# Side-chain variants of a minibinder against a bacterial nucleotidyl transferase domain protein

The target was a bacterial polymerase nucleotidyl transferase domain-containing protein.

Target sequence: MDRQTLLERLKAEAPALRRRYGVKSLAVFGSMARGDEREDSDVDILVTFEGKATFDDFMGLKLDLEDLFGRRVDLLTPKCLRPAMEAKIHKEAILVP

Starting binder sequence: MTEKEKLLILLKQAASAALDIWQKDLYDAQLAPGPKRTAREATDTLFEIHNILQKVEKAVLAM

In silico complex, binder last:
Amino acid sequence: MDRQTLLERLKAEAPALRRRYGVKSLAVFGSMARGDEREDSDVDILVTFEGKATFDDFMGLKLDLEDLFGRRVDLLTPKCLRPAMEAKIHKEAILVP
Amino acid sequence: MTEKEKLLILLKQAASAALDIWQKDLYDAQLAPGPKRTAREATDTLFEIHNILQKVEKAVLAM
Repeated sequence: MDRQTLLERLKAEAPALRRRYGVKSLAVFGSMARGDEREDSDVDILVTFEGKATFDDFMGLKLDLEDLFGRRVDLLTPKCLRPAMEAKIHKEAILVP
Repeated sequence: MTEKEKLLILLKQAASAALDIWQKDLYDAQLAPGPKRTAREATDTLFEIHNILQKVEKAVLAM
């Protein structure tokens, strides 16, 4: 699945994922956002939830995204990130509407 | 609330704690010099916990 198809599928599915898992925002970052991904690159996703993140919502979202893309998703929350790393991610991130 | 429902709530609380630990581990790893466990290894542990919790939940619901 190429980068453009991946981003289009994510945009199409995002409303359902937001409702199912209580997602406030989704963003793609890393090699996929920069456009230097390999065919087998992991997909880096930053998620925020409307409320406190639950284990079930986090894992459900990760697994659904992996099924959607057919490859590993590295799903992160802001609590994983120190401010310097978060700033770097925000400079390259592609927000999913 | 039934005792079964109480047990299911406790399982969700344990899962929430595992996610908090995982987030802190990744946060702390950004400052650690030298060889450290990779974010991949930490996330693989979360997936393992997910599989175990699904089995426990299934067993509890069958009680």

All structures and binding effects described here were predicted rather than measured, and experiments might show something different.

## Round 1: Leu46Phe

The binder mutation Leu46Phe scored far below the starting design, which served as the first baseline. Leu46, on helix 2, lay against a hydrophobic patch formed by the target's Phe55, Phe58 and Met59. Phenylalanine reached the same residues, so its rigid, larger ring probably fitted the patch less well.

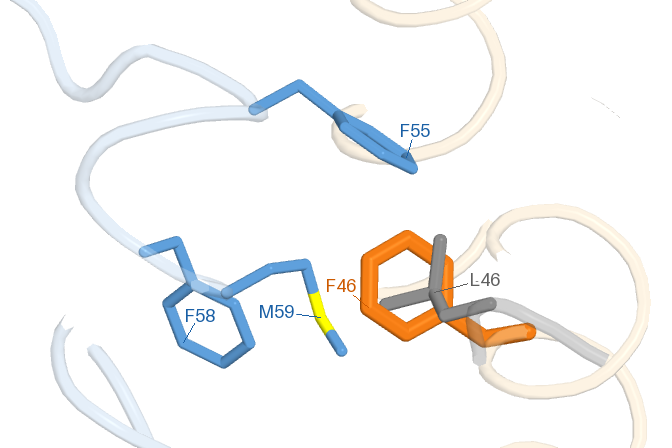
Leu46Phe beside target Phe55, Phe58 and Met59, with the old side chain gray, the new one orange and target residues blue. Dashes in these pictures mark polar contacts in a single prediction; the text follows the consensus of the predictions, so the two can differ.

## Round 2: Asp44Glu and Leu46Lys

With Asp44Glu and Leu46Lys together, predicted binding was much weaker. In the baseline, Asp44 formed a salt bridge with target Arg72 and Leu46 covered the hydrophobic patch; the variant could not be placed reliably. Burying a lysine charge was a plausible cost, although the two mutations were not separated.

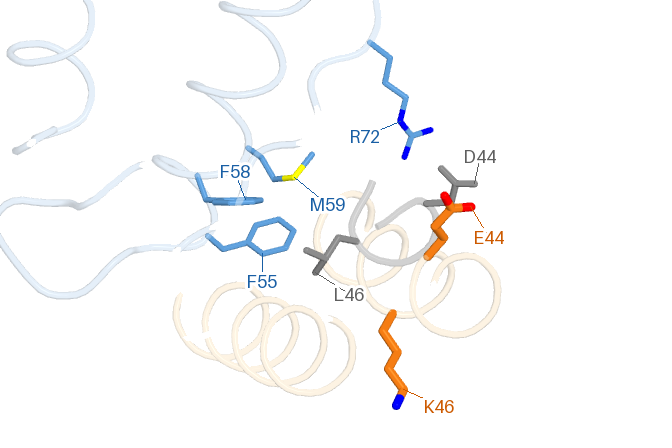
Asp44Glu and Leu46Lys overlaid on the baseline pose, with target Phe55, Phe58, Met59 and Arg72.

## Round 3: Ala15Glu

The modelled interface deteriorated sharply with Ala15Glu. Like alanine, the glutamate on helix 1 touched target Phe55, but it also brought a negative charge close to target Asp56, suggesting repulsion. Binder Leu53 lost its contact with Phe55 as well.

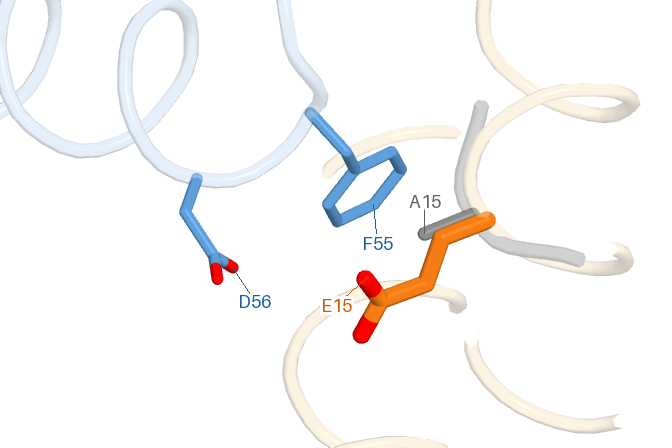
Ala15Glu beside target Phe55 and Asp56.

## Round 4: Ile49Val

Ile49Val scored about level with the baseline and was not kept. Ile49, on helix 2, rested against target Phe55, whereas valine, one carbon smaller, only grazed the ring. Binder Leu53 also lost touch with it, so these two contacts appeared to contribute little.

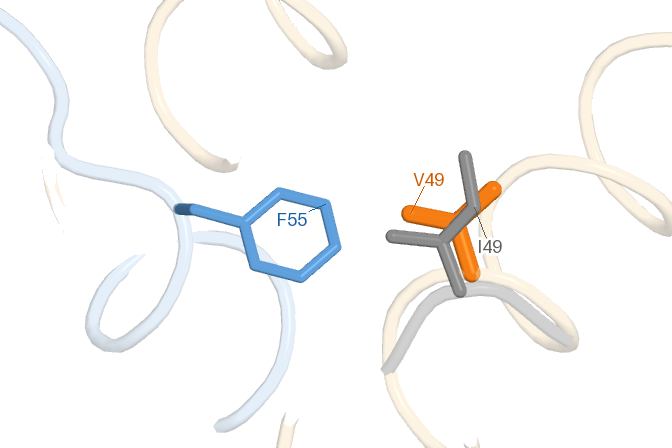
Ile49Val beside target Phe55.

## Round 5: Leu19Val and Tyr27His

The variant carrying Leu19Val and Tyr27His was expected to be a much weaker binder. Leu19 had spanned target Ala53, Thr54, Phe55 and Phe58; valine reached only Phe55. Histidine preserved the main-chain hydrogen bond to target Cys80 but lost tyrosine's packing against Leu81 and the backbone hydrogen bond to Arg82.

Either helix 1 mutation could have been responsible. A new hydrogen bond from binder Ser16 to the backbone of target Phe55 did not make up the difference.

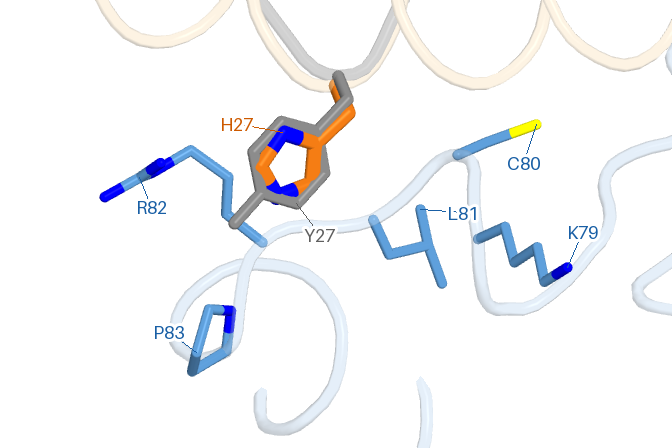
Tyr27His beside the target segment from Lys79 to Pro83.

## Round 6: Leu46Glu

Leu46Glu made predicted binding far weaker. No dependable bound arrangement emerged once glutamate replaced the leucine facing target Phe55, Phe58 and Met59. A carboxylate is costly to remove from water, and these nonpolar side chains presumably offered it little in return.

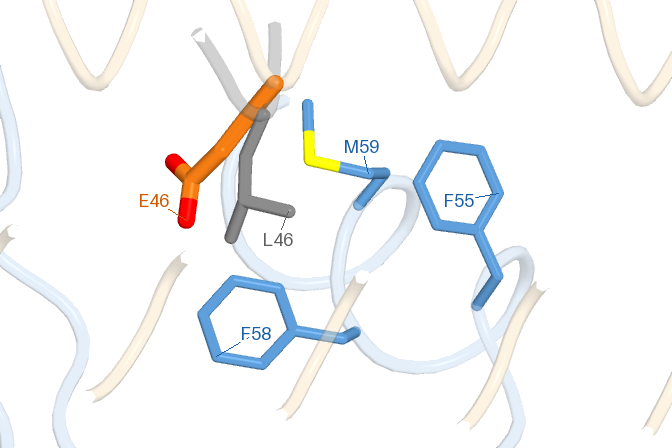
Leu46Glu with target Phe55, Phe58 and Met59.

## Round 7: Ala15Met and Gln23Asp

Combining Ala15Met with Gln23Asp gave a design that scored far below the baseline. Ala15 had touched target Phe55, while Gln23 had hydrogen-bonded to target Thr77 and lain against Lys79 and Cys80. The shorter aspartate might have fallen short of Thr77, but the variant's placement was uncertain and neither mutation could be singled out.

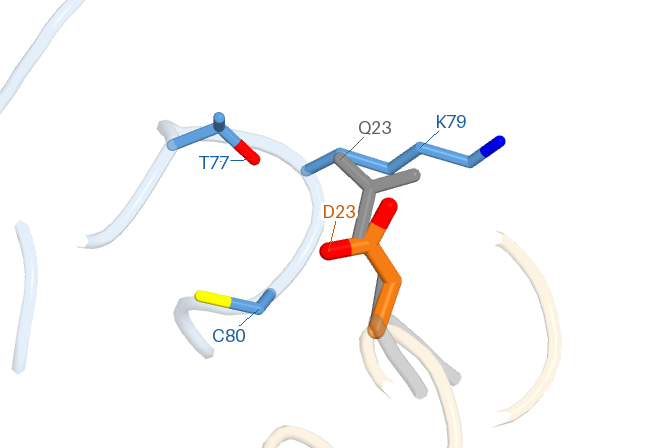
Gln23Asp with target Thr77, Lys79 and Cys80.

## Round 8: Leu19Ile

Predicted binding was weaker with Leu19Ile. Isoleucine retained the contacts with target Phe55 and Phe58 but gave up those with Ala53 and Thr54. Because the two side chains are isomers, the loss pointed to shape: leucine, which branches farther from the backbone, seemed better able to reach the target loop.

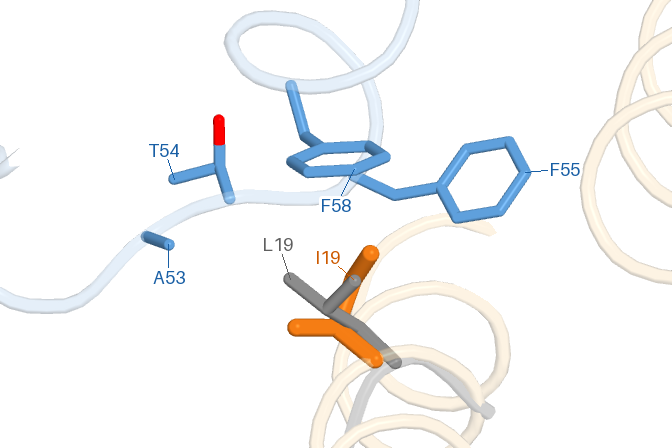
Leu19Ile beside target Ala53, Thr54, Phe55 and Phe58.

## Round 9: Ala15Phe

Ala15Phe scored below the baseline. The new ring met target Phe55, as alanine had, and found no additional partner. The extra hydrophobic surface evidently brought no net benefit, though the contacts did not explain the decline.

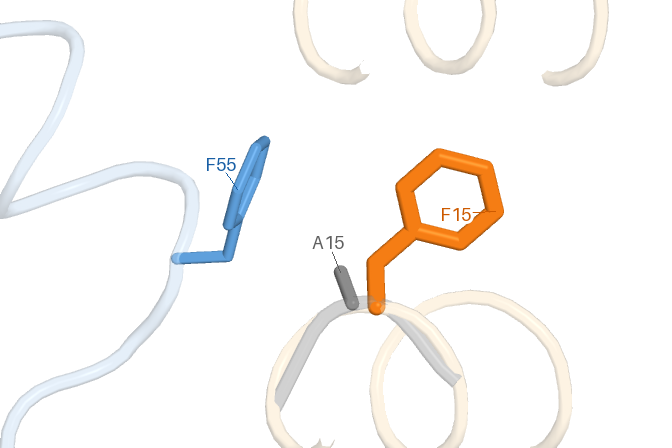
Ala15Phe beside target Phe55.

## Round 10: Lys12Ala and Ala15Gln

Under Lys12Ala and Ala15Gln, the modelled interface deteriorated severely. The first mutation removed the lysine that paired with target Asp56, and the second put a polar amide where alanine had met target Phe55. Either could have mattered, and the complex was too uncertain to assign new contacts.

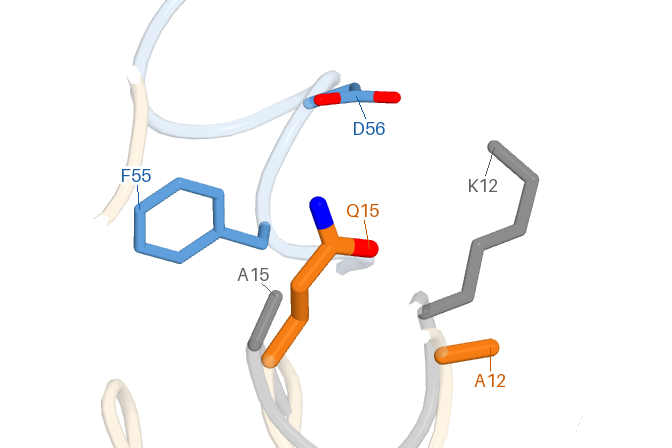
Lys12Ala and Ala15Gln with target Phe55 and Asp56.

## Round 11: Lys12Tyr

Lys12Tyr alone was expected to give a far weaker binder. Tyrosine could not reproduce the salt bridge from Lys12 to target Asp56, and no reliable binding mode was found. This suggested that a positive partner for Asp56 mattered, although the ring's bulk might also have interfered.

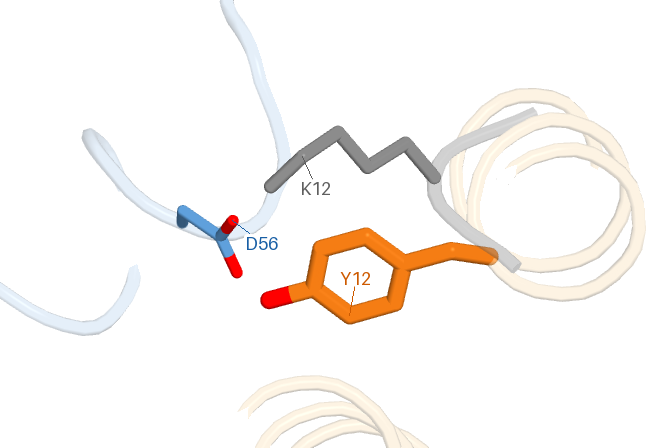
Lys12Tyr overlaid on the baseline pose, with target Asp56.

## Round 12: Trp22Val and Gln30Ile

The pair Trp22Val and Gln30Ile scored far below the baseline. Trp22 had stretched across target Phe58, Leu76 and Cys80, and Gln30 had hydrogen-bonded to the target backbone at Cys80 and Arg82. Valine lacks the indole's breadth, and an isoleucine side chain cannot form hydrogen bonds. Either loss might explain why the variant had no well-defined position on the target.

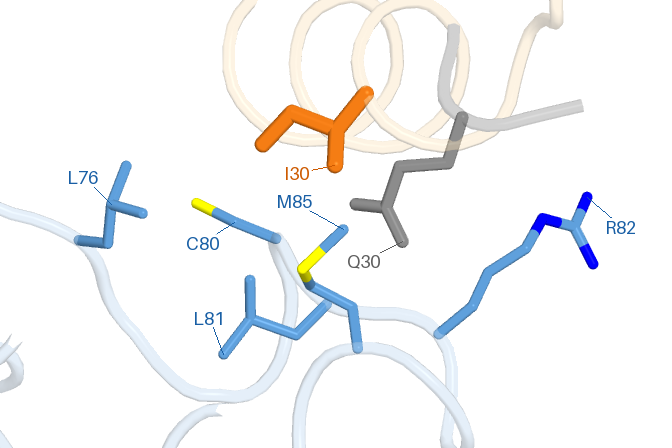
Gln30Ile overlaid on the baseline pose, with target Leu76, Cys80, Leu81, Arg82 and Met85.

## Round 13: Ala15Ile

With Ala15Ile, predicted binding was much weaker. Alanine had sat against target Phe55, but isoleucine's contacts could not be established with confidence. Branching next to the helix backbone may have crowded this site.

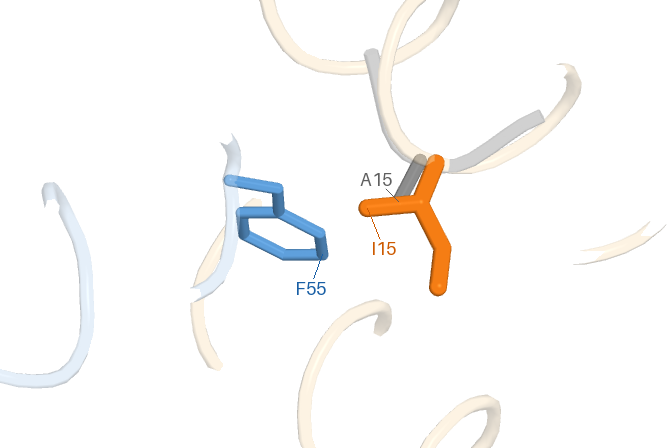
Ala15Ile with target Phe55.

## Round 14: Leu26Ile

The modelled interface improved greatly with Leu26Ile, and the variant became the baseline. Both isomers contacted target Cys80 from helix 1, while nearby binder Gln30 exchanged its packing against target Leu81 for Met85. A subtle adjustment along this target segment was possible, but the contacts did not account for so large a gain.

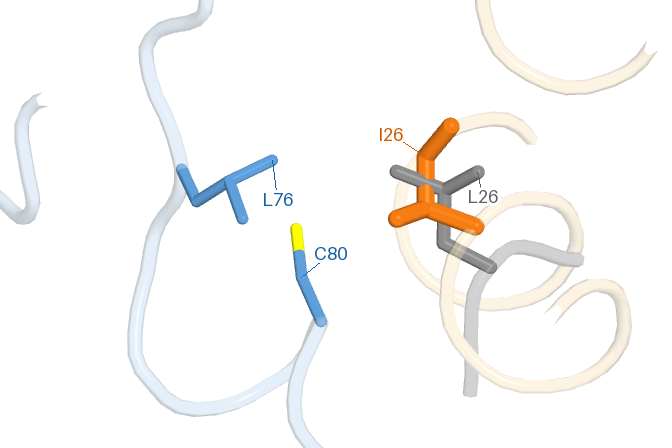
Leu26Ile beside target Leu76 and Cys80.

## Round 15: Phe47Val

Phe47Val scored above the new baseline and was carried forward with Ile26. Phenylalanine, on helix 2, had leaned on target Met59 and Leu63, whereas valine only brushed Met59 and Lys62. The ring's contacts were apparently dispensable, and accommodating it may have cost more than they returned.

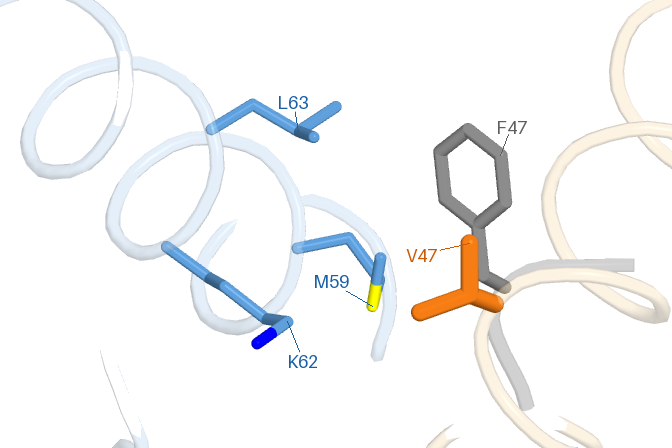
Phe47Val beside target Met59, Lys62 and Leu63.

## Round 16: Ala15Lys and Ile21Gln

Predicted binding was stronger with Ala15Lys and Ile21Gln, and both entered the baseline. Lys15 kept alanine's contact with target Phe55 and formed a salt bridge with Asp56, which binder Lys12 relinquished. Lysine seemed suited to the site, offering a hydrocarbon stem to the ring and a charged tip to the carboxylate.

Binder Ala18, Leu19 and His50 also gained contacts with target Phe55, Thr54 and Leu63, respectively. Position 21 made no consistent target contact before or after, but a contribution from Gln21 could not be excluded.

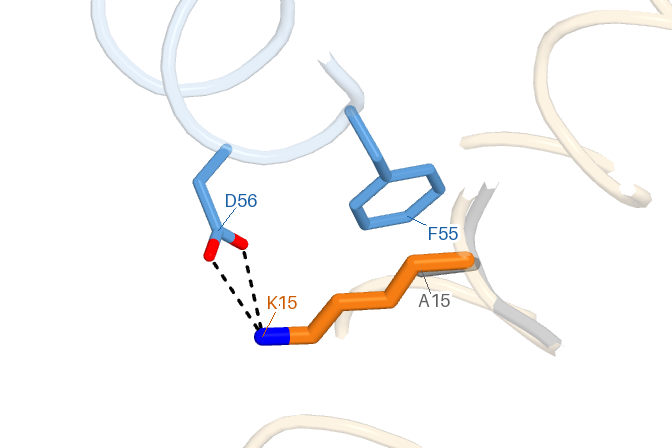
Ala15Lys beside target Phe55 and Asp56.

## Round 17: Ile26Asp

Ile26Asp caused the modelled interface to deteriorate markedly. Aspartate still touched target Cys80, so the likely difficulty was chemical: a charged group that prefers water now occupied a site where leucine and isoleucine had supplied nonpolar packing.

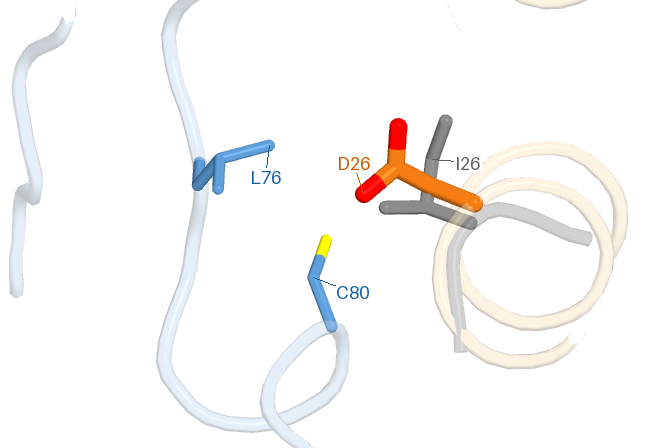
Ile26Asp beside target Leu76 and Cys80.

## Round 18: Val47Met

Val47Met left predicted binding essentially unchanged, and valine was retained. Methionine engaged target Met59 and Lys62 more fully, while binder Leu46 lost contact with target Phe58. The effects may have cancelled, or packing at position 47 may have counted for little.

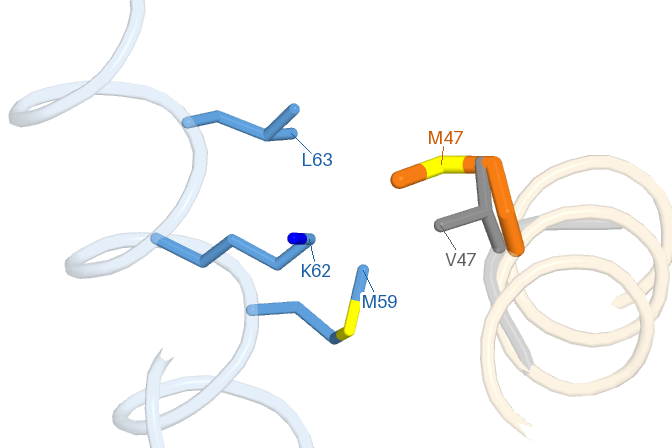
Val47Met beside target Met59, Lys62 and Leu63.

## Round 19: Lys15Ser

The Lys15Ser variant was expected to be a weaker binder, so lysine stayed. Serine touched target Phe55 but lost the salt bridge to Asp56. Contacts from binder Ala18, Leu19 and Leu46 to target Phe55, Thr54 and Phe58, respectively, also disappeared. With Gln21 unchanged, this comparison supported a role for Lys15 itself.

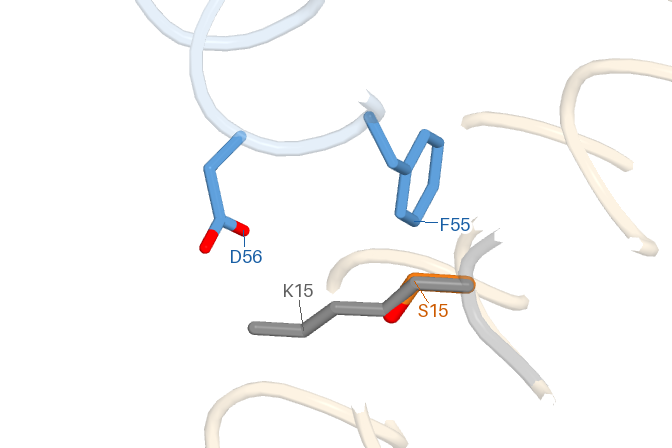
Lys15Ser beside target Phe55 and Asp56.

## The final design and what the predictions favored

The best design of the series came from round 16. It carried Ala15Lys, Ile21Gln, Leu26Ile and Phe47Val, scored far above the starting design and had a confidently predicted interface.

Final binder sequence: MTEKEKLLILLKQAKSAALDQWQKDIYDAQLAPGPKRTAREATDTLVEIHNILQKVEKAVLAM

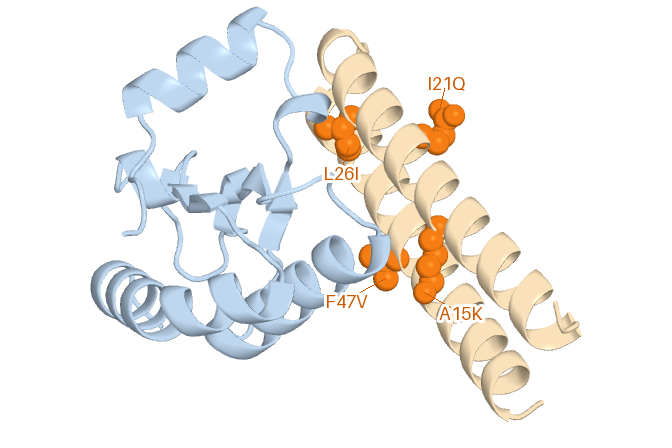
The final complex, with the target pale blue, the binder pale orange and side chains that differ from the start as orange spheres.

The predictions favored closely fitted aliphatic side chains around target Phe55, Phe58 and Met59, particularly leucine at binder positions 19 and 46. Position 47 did better with valine or methionine than with phenylalanine, and position 49 tolerated valine. Beside this patch, target Asp56 appeared to need a positive partner, supplied by lysine at binder position 12 or, in the best design, 15.

Along the target stretch from Leu76 to Met85, the preferred binder placed Ile26 against Cys80. It also retained the aromatic Trp22 and Tyr27 and the hydrogen-bonding Gln23 and Gln30, while Asp44 paired with target Arg72 elsewhere. These five were changed only in double mutants, so their individual importance remained uncertain.

The predictions disfavored acidic residues at binder positions 15, 26 and 46, aromatic replacements at 12, 15 and 46, and branching close to the backbone at 15 and 19.